Client: What part of the target does this binder cover?

Consultant: The target is a flavodoxin-like fold domain-containing protein from Sutterella sp. The helical, 70-residue minibinder covers a helix bearing acidic side chains and leucines, along with neighboring strands and loops. Structures and effects here are all computed, not measured, with a prediction model rating each interface.

Client: The target sequence is: MLSGRYTVEKHFPVRLRASKNDFNDWNLMPQILFVQSTPPTTNTRDEHGTIARKMARKLKEAVRGRGAHVVDRDIATRPPCLVDAYWKDAARRHAAERTAAQKSRLRESDELVDEVLLSDVIVVTCPEYGYGTPAPLNAWLDNLVRPGCTYTVNERNPDVVYGLLHNKKVVVLMSGEDEKQDKAGEAIRKRFSDLGVRNFELVKMKLAPQDDPDIRQQKWDQTQNRILTVAKGIQSRWGRAA

The starting binder is: LRKFTAEDRERHFRKGSKLLLGLYWRAEEAGDRDLAEQAMDLNIELETAPSSEDFKEVFRASAALVALNS

Predicted structure:
Amino acid sequence: MLSGRYTVEKHFPVRLRASKNDFNDWNLMPQILFVQSTPPTTNTRDEHGTIARKMARKLKEAVRGRGAHVVDRDIATRPPCLVDAYWKDAARRHAAERTAAQKSRLRESDELVDEVLLSDVIVVTCPEYGYGTPAPLNAWLDNLVRPGCTYTVNERNPDVVYGLLHNKKVVVLMSGEDEKQDKAGEAIRKRFSDLGVRNFELVKMKLAPQDDPDIRQQKWDQTQNRILTVAKGIQSRWGRAA
Amino acid sequence: LRKFTAEDRERHFRKGSKLLLGLYWRAEEAGDRDLAEQAMDLNIELETAPSSEDFKEVFRASAALVALNS
């Protein structure tokens, strides 16, 4: 059997139909990007950040045990640079026409975009304290808004944006107060929806300040089961040996 | 700062090439010769990119083409 690589043969299509995609020639494992947006653990008042990191560790262990390739991005300790008008002008210019300064300005954004494009699933940790999306996460999301990479515009109606990430799953892992409204989760969903993501899952552990240890353990057990179900769903969707 | 290793490149080539060849077959079945040619040209460029920087540029273009036609 010929490998999946292109050869000098000019009628490549026949070989593609007959052999290259047969069976497991390319054993593709899912790649999962873990974006850590939670504050450092040294803050004793950061219970929800600590729980969100614990949730991420549990999911990471579960998907690694199923063969996923894990990539980590810590934006809490190293937040991405803020985008500005110069960045936006550089991003909108055709890549071949960018100046060296423009290319340099986009280097961090290129790296963040490449991490997302190479991943099947993006997992974001996000503590919820009753306010919107954390500033580092907003900066990370802003750096992802790249014409020609994560979205494109309709030539006939430039107000219409086509998101390019529609084959990806986003999972948000959140710990927060037992509140009726999830402002951060909805904001994150909206930002990814604008880039074409439709497979979005929020896993939130809701804690009341006075929950006793038995209730906290029960809530953690339920959250753990939900995380394991998410890991199984990832395996079912992306874990097929090719 | 994470380095882009030869192992990373091979893994990403395999993913990108599978998507591009899938697009190639769909374009051939639909009789869209221009799209089929674009998919195959990107597949060759992805395999033969002379640097990690060039590889990543081709990968971004490949992902965009596949997404627009899925």

Taking the best design so far as the incumbent, what does the binder edit R11A do?

Consultant: R11, in the binder's first helix, hydrogen-bonds to the target's Q31 and H69 and lies against H69. The design is strongly disfavored by the calculation. Alanine holds no steady contact, the binder shifts, and its K15 loses a hydrogen bond to the backbone of target L118. A long polar side chain seems necessary to reach those strand residues.

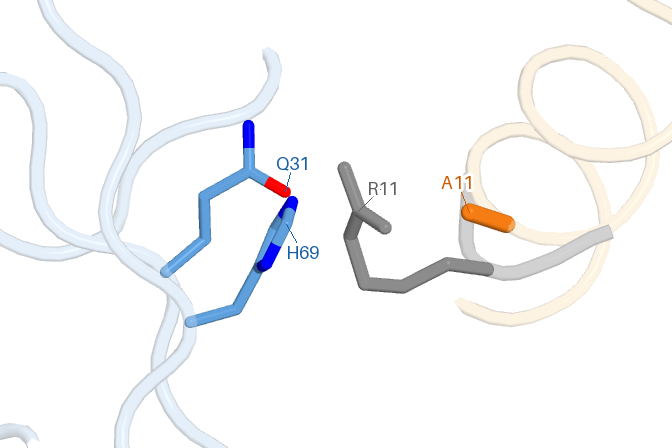
R11A near target Q31 and H69, with the old side chain gray, the new one orange and target residues blue. Dashes in these pictures mark polar contacts in a single prediction; some don't hold up in repeat predictions, and the text doesn't count them.

Client: What about E47L, in the second helix?

Consultant: The glutamate rests against the target's R5. With leucine, the design is a poorer predicted binder. The new side chain finds no lasting partner and the pose moves. This stretch of the target carries several arginines, which probably suit an acid better than a hydrocarbon.

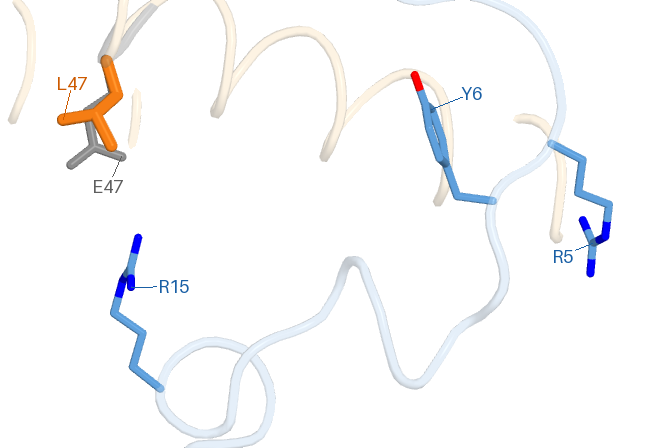
E47L with target R5, Y6 and R15.

Client: And A63M, in the third helix?

Consultant: A63 has no steady contact with the target. By the model, this design is more likely to bind, and it becomes the incumbent. Methionine packs against target L117, plausibly covering a hydrophobic surface that alanine cannot reach. The pose also adjusts: binder L1 meets target E108 and E111, while binder R11 gains target L118 and gives up its bond to Q31.

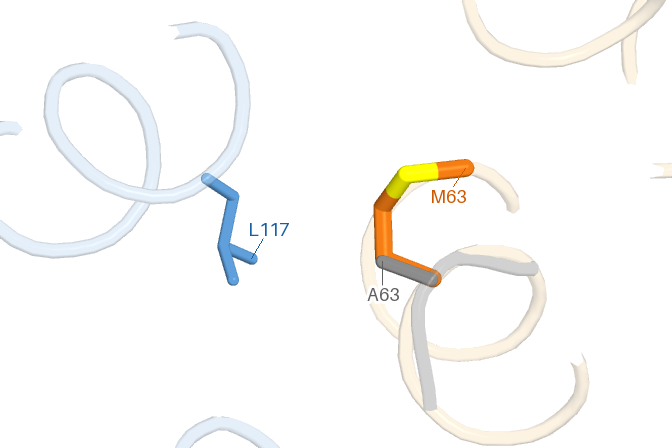
A63M beside target L117.

Client: How does L1Y fare?

Consultant: L1, at the binder's N-terminus, lies against the target's R107, E108 and E111. The calculation disfavors the edit. Tyrosine only grazes R107 and E111, and binder R11 loses its contact with target L118. Charged side chains have hydrocarbon stems, and leucine may nestle among them better than a flat ring does.

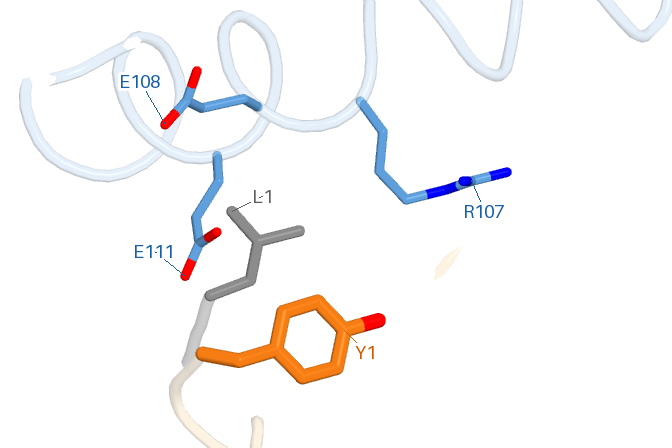
L1Y with target R107, E108 and E111.

Client: K56R exchanges one positive residue for another. Does that matter?

Consultant: K56, in the third helix, only brushes the target's D114. Arginine gives a better predicted binder, which takes over as the incumbent. It forms a salt bridge with D114, probably because its longer reach and broad guanidinium group pair well with a carboxylate. Binder R60 also settles against D114, and binder K18 hydrogen-bonds to the backbone of target W26.

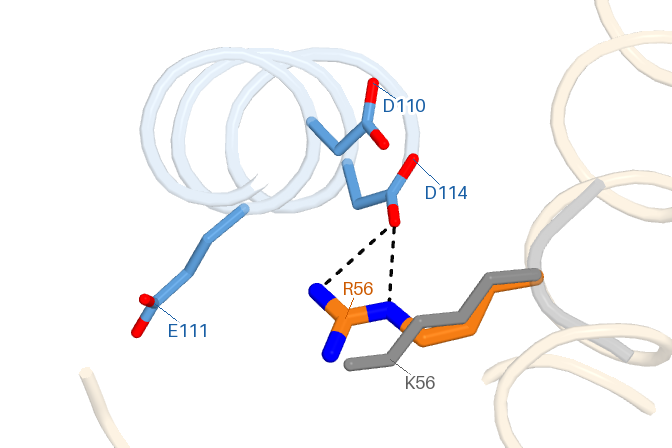
K56R with target D110, E111 and D114.

Client: What happens with E47D?

Consultant: In the incumbent, E47 leans on the target's V14. The calculation has no real preference, so glutamate stays. Aspartate makes a salt bridge with target R15, while binder M40 loses touch with target L16. Together with E47L, this suggests that the negative charge matters more than side-chain length.

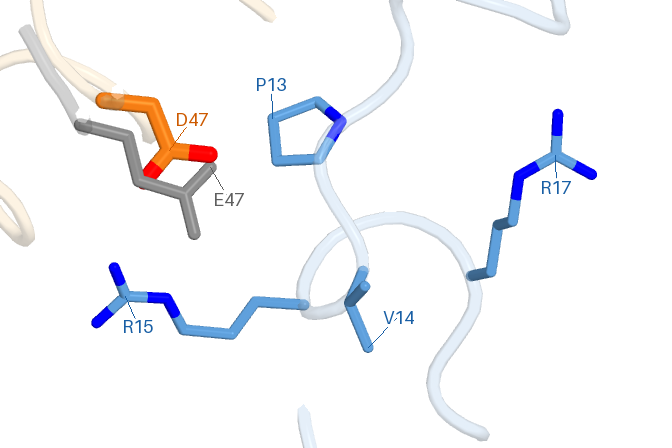
E47D with target P13, V14, R15 and R17.

Client: And K15Y, in the first helix?

Consultant: K15 forms a salt bridge with the target's D120, packs against L118 and hydrogen-bonds to its backbone, though it sits near the target's positive K168. The design is about as likely to bind, by the model, and is not kept. In a shifted pose, tyrosine touches target Q31, L118 and D120, and hydrogen-bonds to D120. Broader packing and relief from repulsion may offset the lost salt bridge.

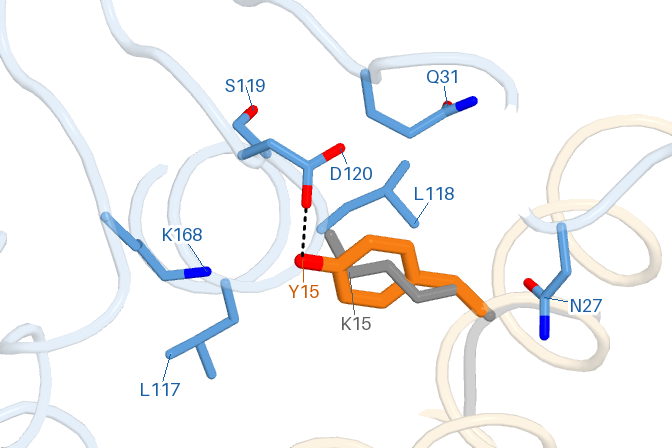
K15Y with target Q31, L118, D120 and K168 among the surrounding residues.

Client: What does R60Q do?

Consultant: R60, in the third helix, makes salt bridges with the target's D110 and D114 and also lies against L117 and C149. The result is a much poorer predicted binder. Glutamine retains L117 and C149 and hydrogen-bonds to D114, but both salt bridges disappear, as does binder K15's bond to the target backbone. Since much of the packing survives, the missing positive charge is the likely cause.

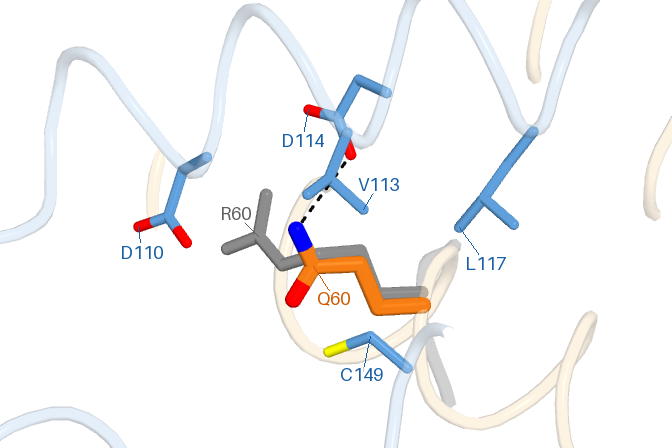
R60Q with target D110, V113, D114, L117 and C149.

Client: How about L21R?

Consultant: L21, in the first helix, touches the target's F23. The edit is neither favored nor disfavored by the calculation, and leucine remains. Arginine just skims target L16 and A18, so the F23 contact appears dispensable.

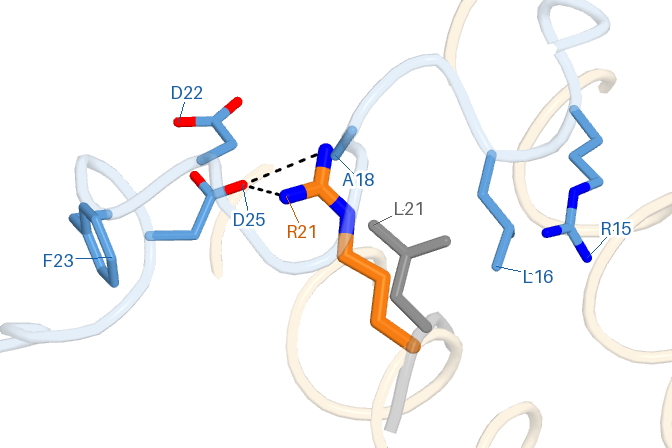
L21R with target L16, A18 and F23 among its neighbors.

Client: And N43T, in the second helix?

Consultant: N43 makes only slight contact with the target's R15. As a predicted binder, the design is level with the incumbent, which stands. Threonine lightly touches target P13 and L16. Elsewhere, binder E10 pairs with target R15, and binder F13 and S17 replace M40 against target L16. Contacts here seem to be exchanged at little gain or cost.

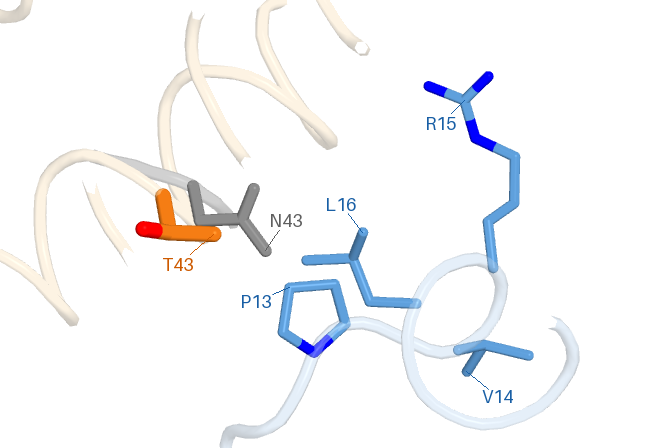
N43T with target P13, V14, R15 and L16.

Client: What comes of H12Y?

Consultant: H12, in the first helix, packs against the target's L118. The calculation favors this design, making it the incumbent. Tyrosine keeps L118 and extends to target D114. Binder R11 recovers its hydrogen bond to target Q31, and binder R56 lies closer against D114. The larger ring probably covers more of the target helix and may help seat its neighbors.

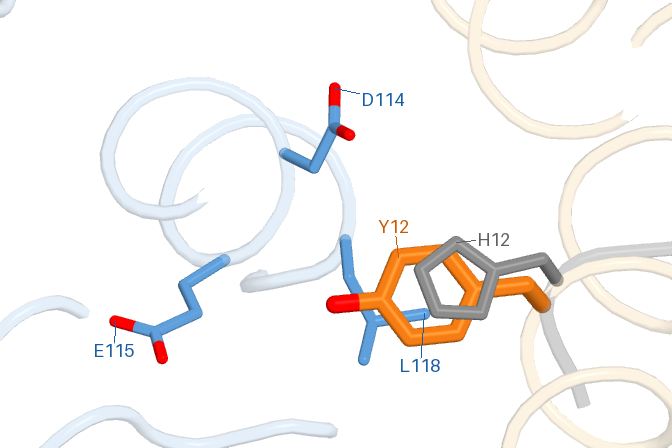
H12Y with target D114, E115 and L118.

Client: What about S70D, at the C-terminus?

Consultant: S70 hydrogen-bonds to N167 in a target loop. By the model, binding is no more or less likely, so serine stays. Aspartate keeps that bond and also bonds to and rests against target H166. Extra hydrogen bonds at an exposed chain end may bring little, because water competes for them.

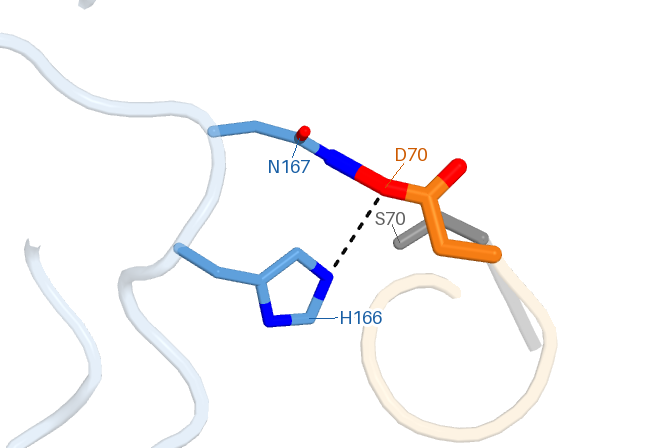
S70D with target H166 and N167.

Client: And R2K, near the other end?

Consultant: R2 forms a salt bridge with the target's E115 and hydrogen-bonds to the backbone of D72, close to the positive R73. Its own backbone bonds to target E111. The design is an equally good predicted binder and is not carried forward. Lysine preserves all these interactions and adds packing against E111, so either long positive side chain appears to serve.

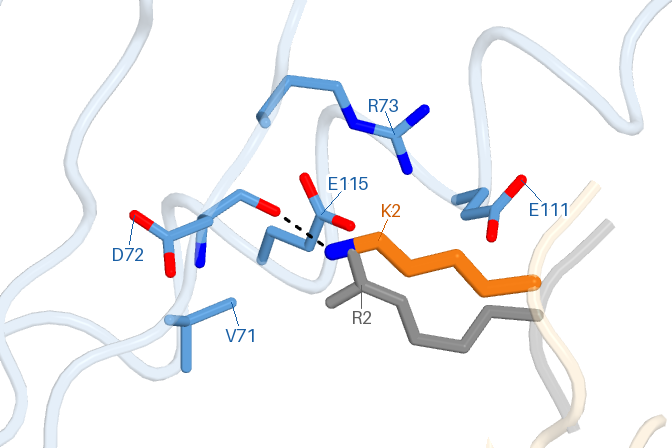
R2K with target V71, D72, R73, E111 and E115.

Client: Does E53S change anything?

Consultant: E53, in the third helix, has a glancing contact with the target's K103. The calculation rates the two designs about alike, and the incumbent holds. Serine has no stable target contact, which suggests that this position contributes little.

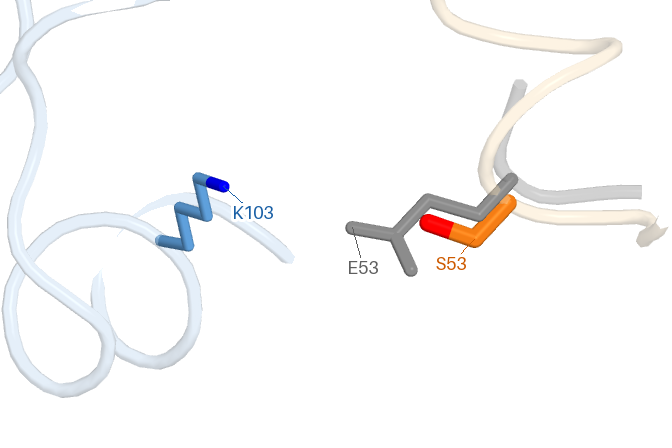
E53S near target K103.

Client: What if the edit is L21Y?

Consultant: In the present incumbent, L21 just grazes the target's A18. Predicted binding is essentially unchanged, and leucine is retained. Tyrosine packs against target F12 and hydrogen-bonds to the backbone of A18, while binder I44 meets target H11. The contacts do not explain why these additions bring no benefit, but position 21 evidently tolerates quite different side chains.

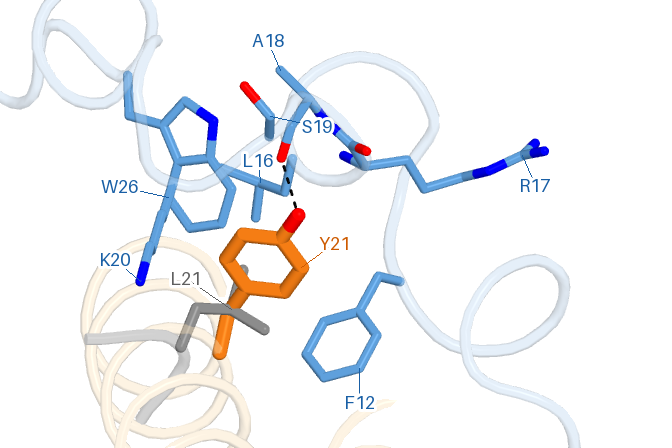
L21Y with target F12, A18 and nearby residues.

Client: How does R11P do?

Consultant: R11 now hydrogen-bonds to the target's Q31 and packs against Q31 and H69. This design is less likely to bind, by the model. Proline manages only a faint contact with target L118. Binder R2 loses its hydrogen bonds to target D72 and E111, although binder E53 gains a salt bridge with target K103. Proline can disturb a helix, but alanine also fails to replace this arginine, so lost reach to the strands is the likelier shared explanation.

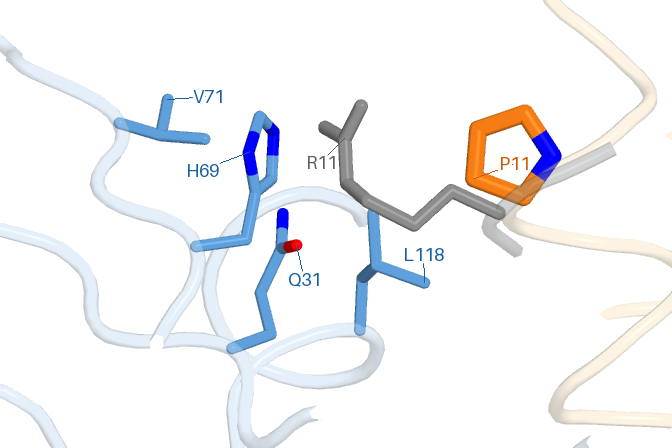
R11P with target Q31, H69, V71 and L118.

Client: And M63R?

Consultant: M63 sits against the target's L117. The calculation disfavors the design by a wide margin. Arginine still touches L117 and even hydrogen-bonds to its backbone, but it brings a positive charge close to target K168. Binder R2 also loses its links to target D72 and E115. Repulsion and the cost of putting a charge on a hydrophobic patch probably outweigh the new bond.

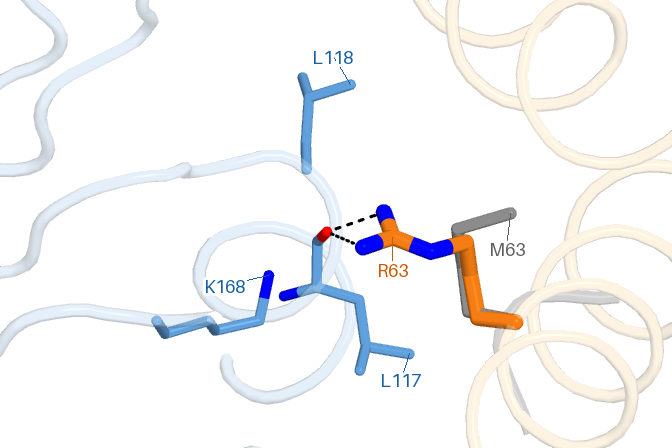
M63R with target L117, L118 and K168.

Client: What is the effect of F59N?

Consultant: F59, in the third helix, spans the target's L117 and L118. Asparagine makes the design a poorer predicted binder. It hardly touches either leucine, and the pose shifts. The binder's first helix picks up contacts, but its L1 loses target E108 and its R2 loses bonds to target D72 and E111. A small polar side chain presumably leaves the leucines poorly covered.

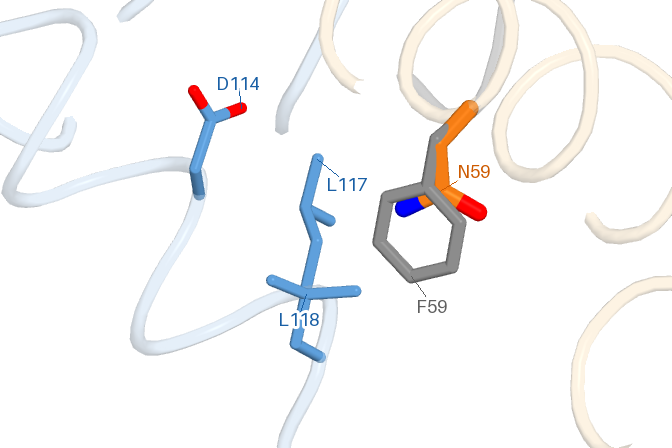
F59N with target D114, L117 and L118.

Client: Which design comes out best overall?

Consultant: The one carrying A63M, K56R and H12Y. It is a far better predicted binder than the start, and the model is confident in its interface. Its sequence is: LRKFTAEDRERYFRKGSKLLLGLYWRAEEAGDRDLAEQAMDLNIELETAPSSEDFREVFRASMALVALNS

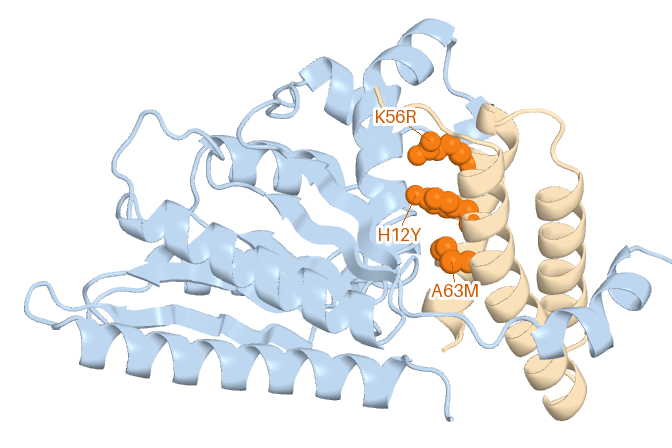
The final complex, with the target pale blue, the binder pale orange and the side chains that differ from the start as orange spheres.

Client: So what does this target want from a binder?

Consultant: The predictions favor covering the target helix with two kinds of chemistry. Its L117 and L118 call for large hydrophobic or aromatic side chains, supplied by binder Y12, F59 and M63. Its D110 and D114 call for positive charge, supplied by binder R60 and, at D114, by R56, which outperforms lysine.

Around that center, the model favors arginine at binder position 11 to reach target Q31 and H69, leucine over tyrosine at position 1, and an acid at 47 facing the target's arginines. Either arginine or lysine works at 2, and either lysine or tyrosine at 15. Binder positions 21, 43, 53 and 70 are indifferent to the edits tried, even ones that add contacts.

The predictions argue against shortening binder R11, neutralizing R60, swapping E47 for a hydrophobic residue, replacing F59 with a small polar one, or placing a positive charge at 63 beside the target's K168.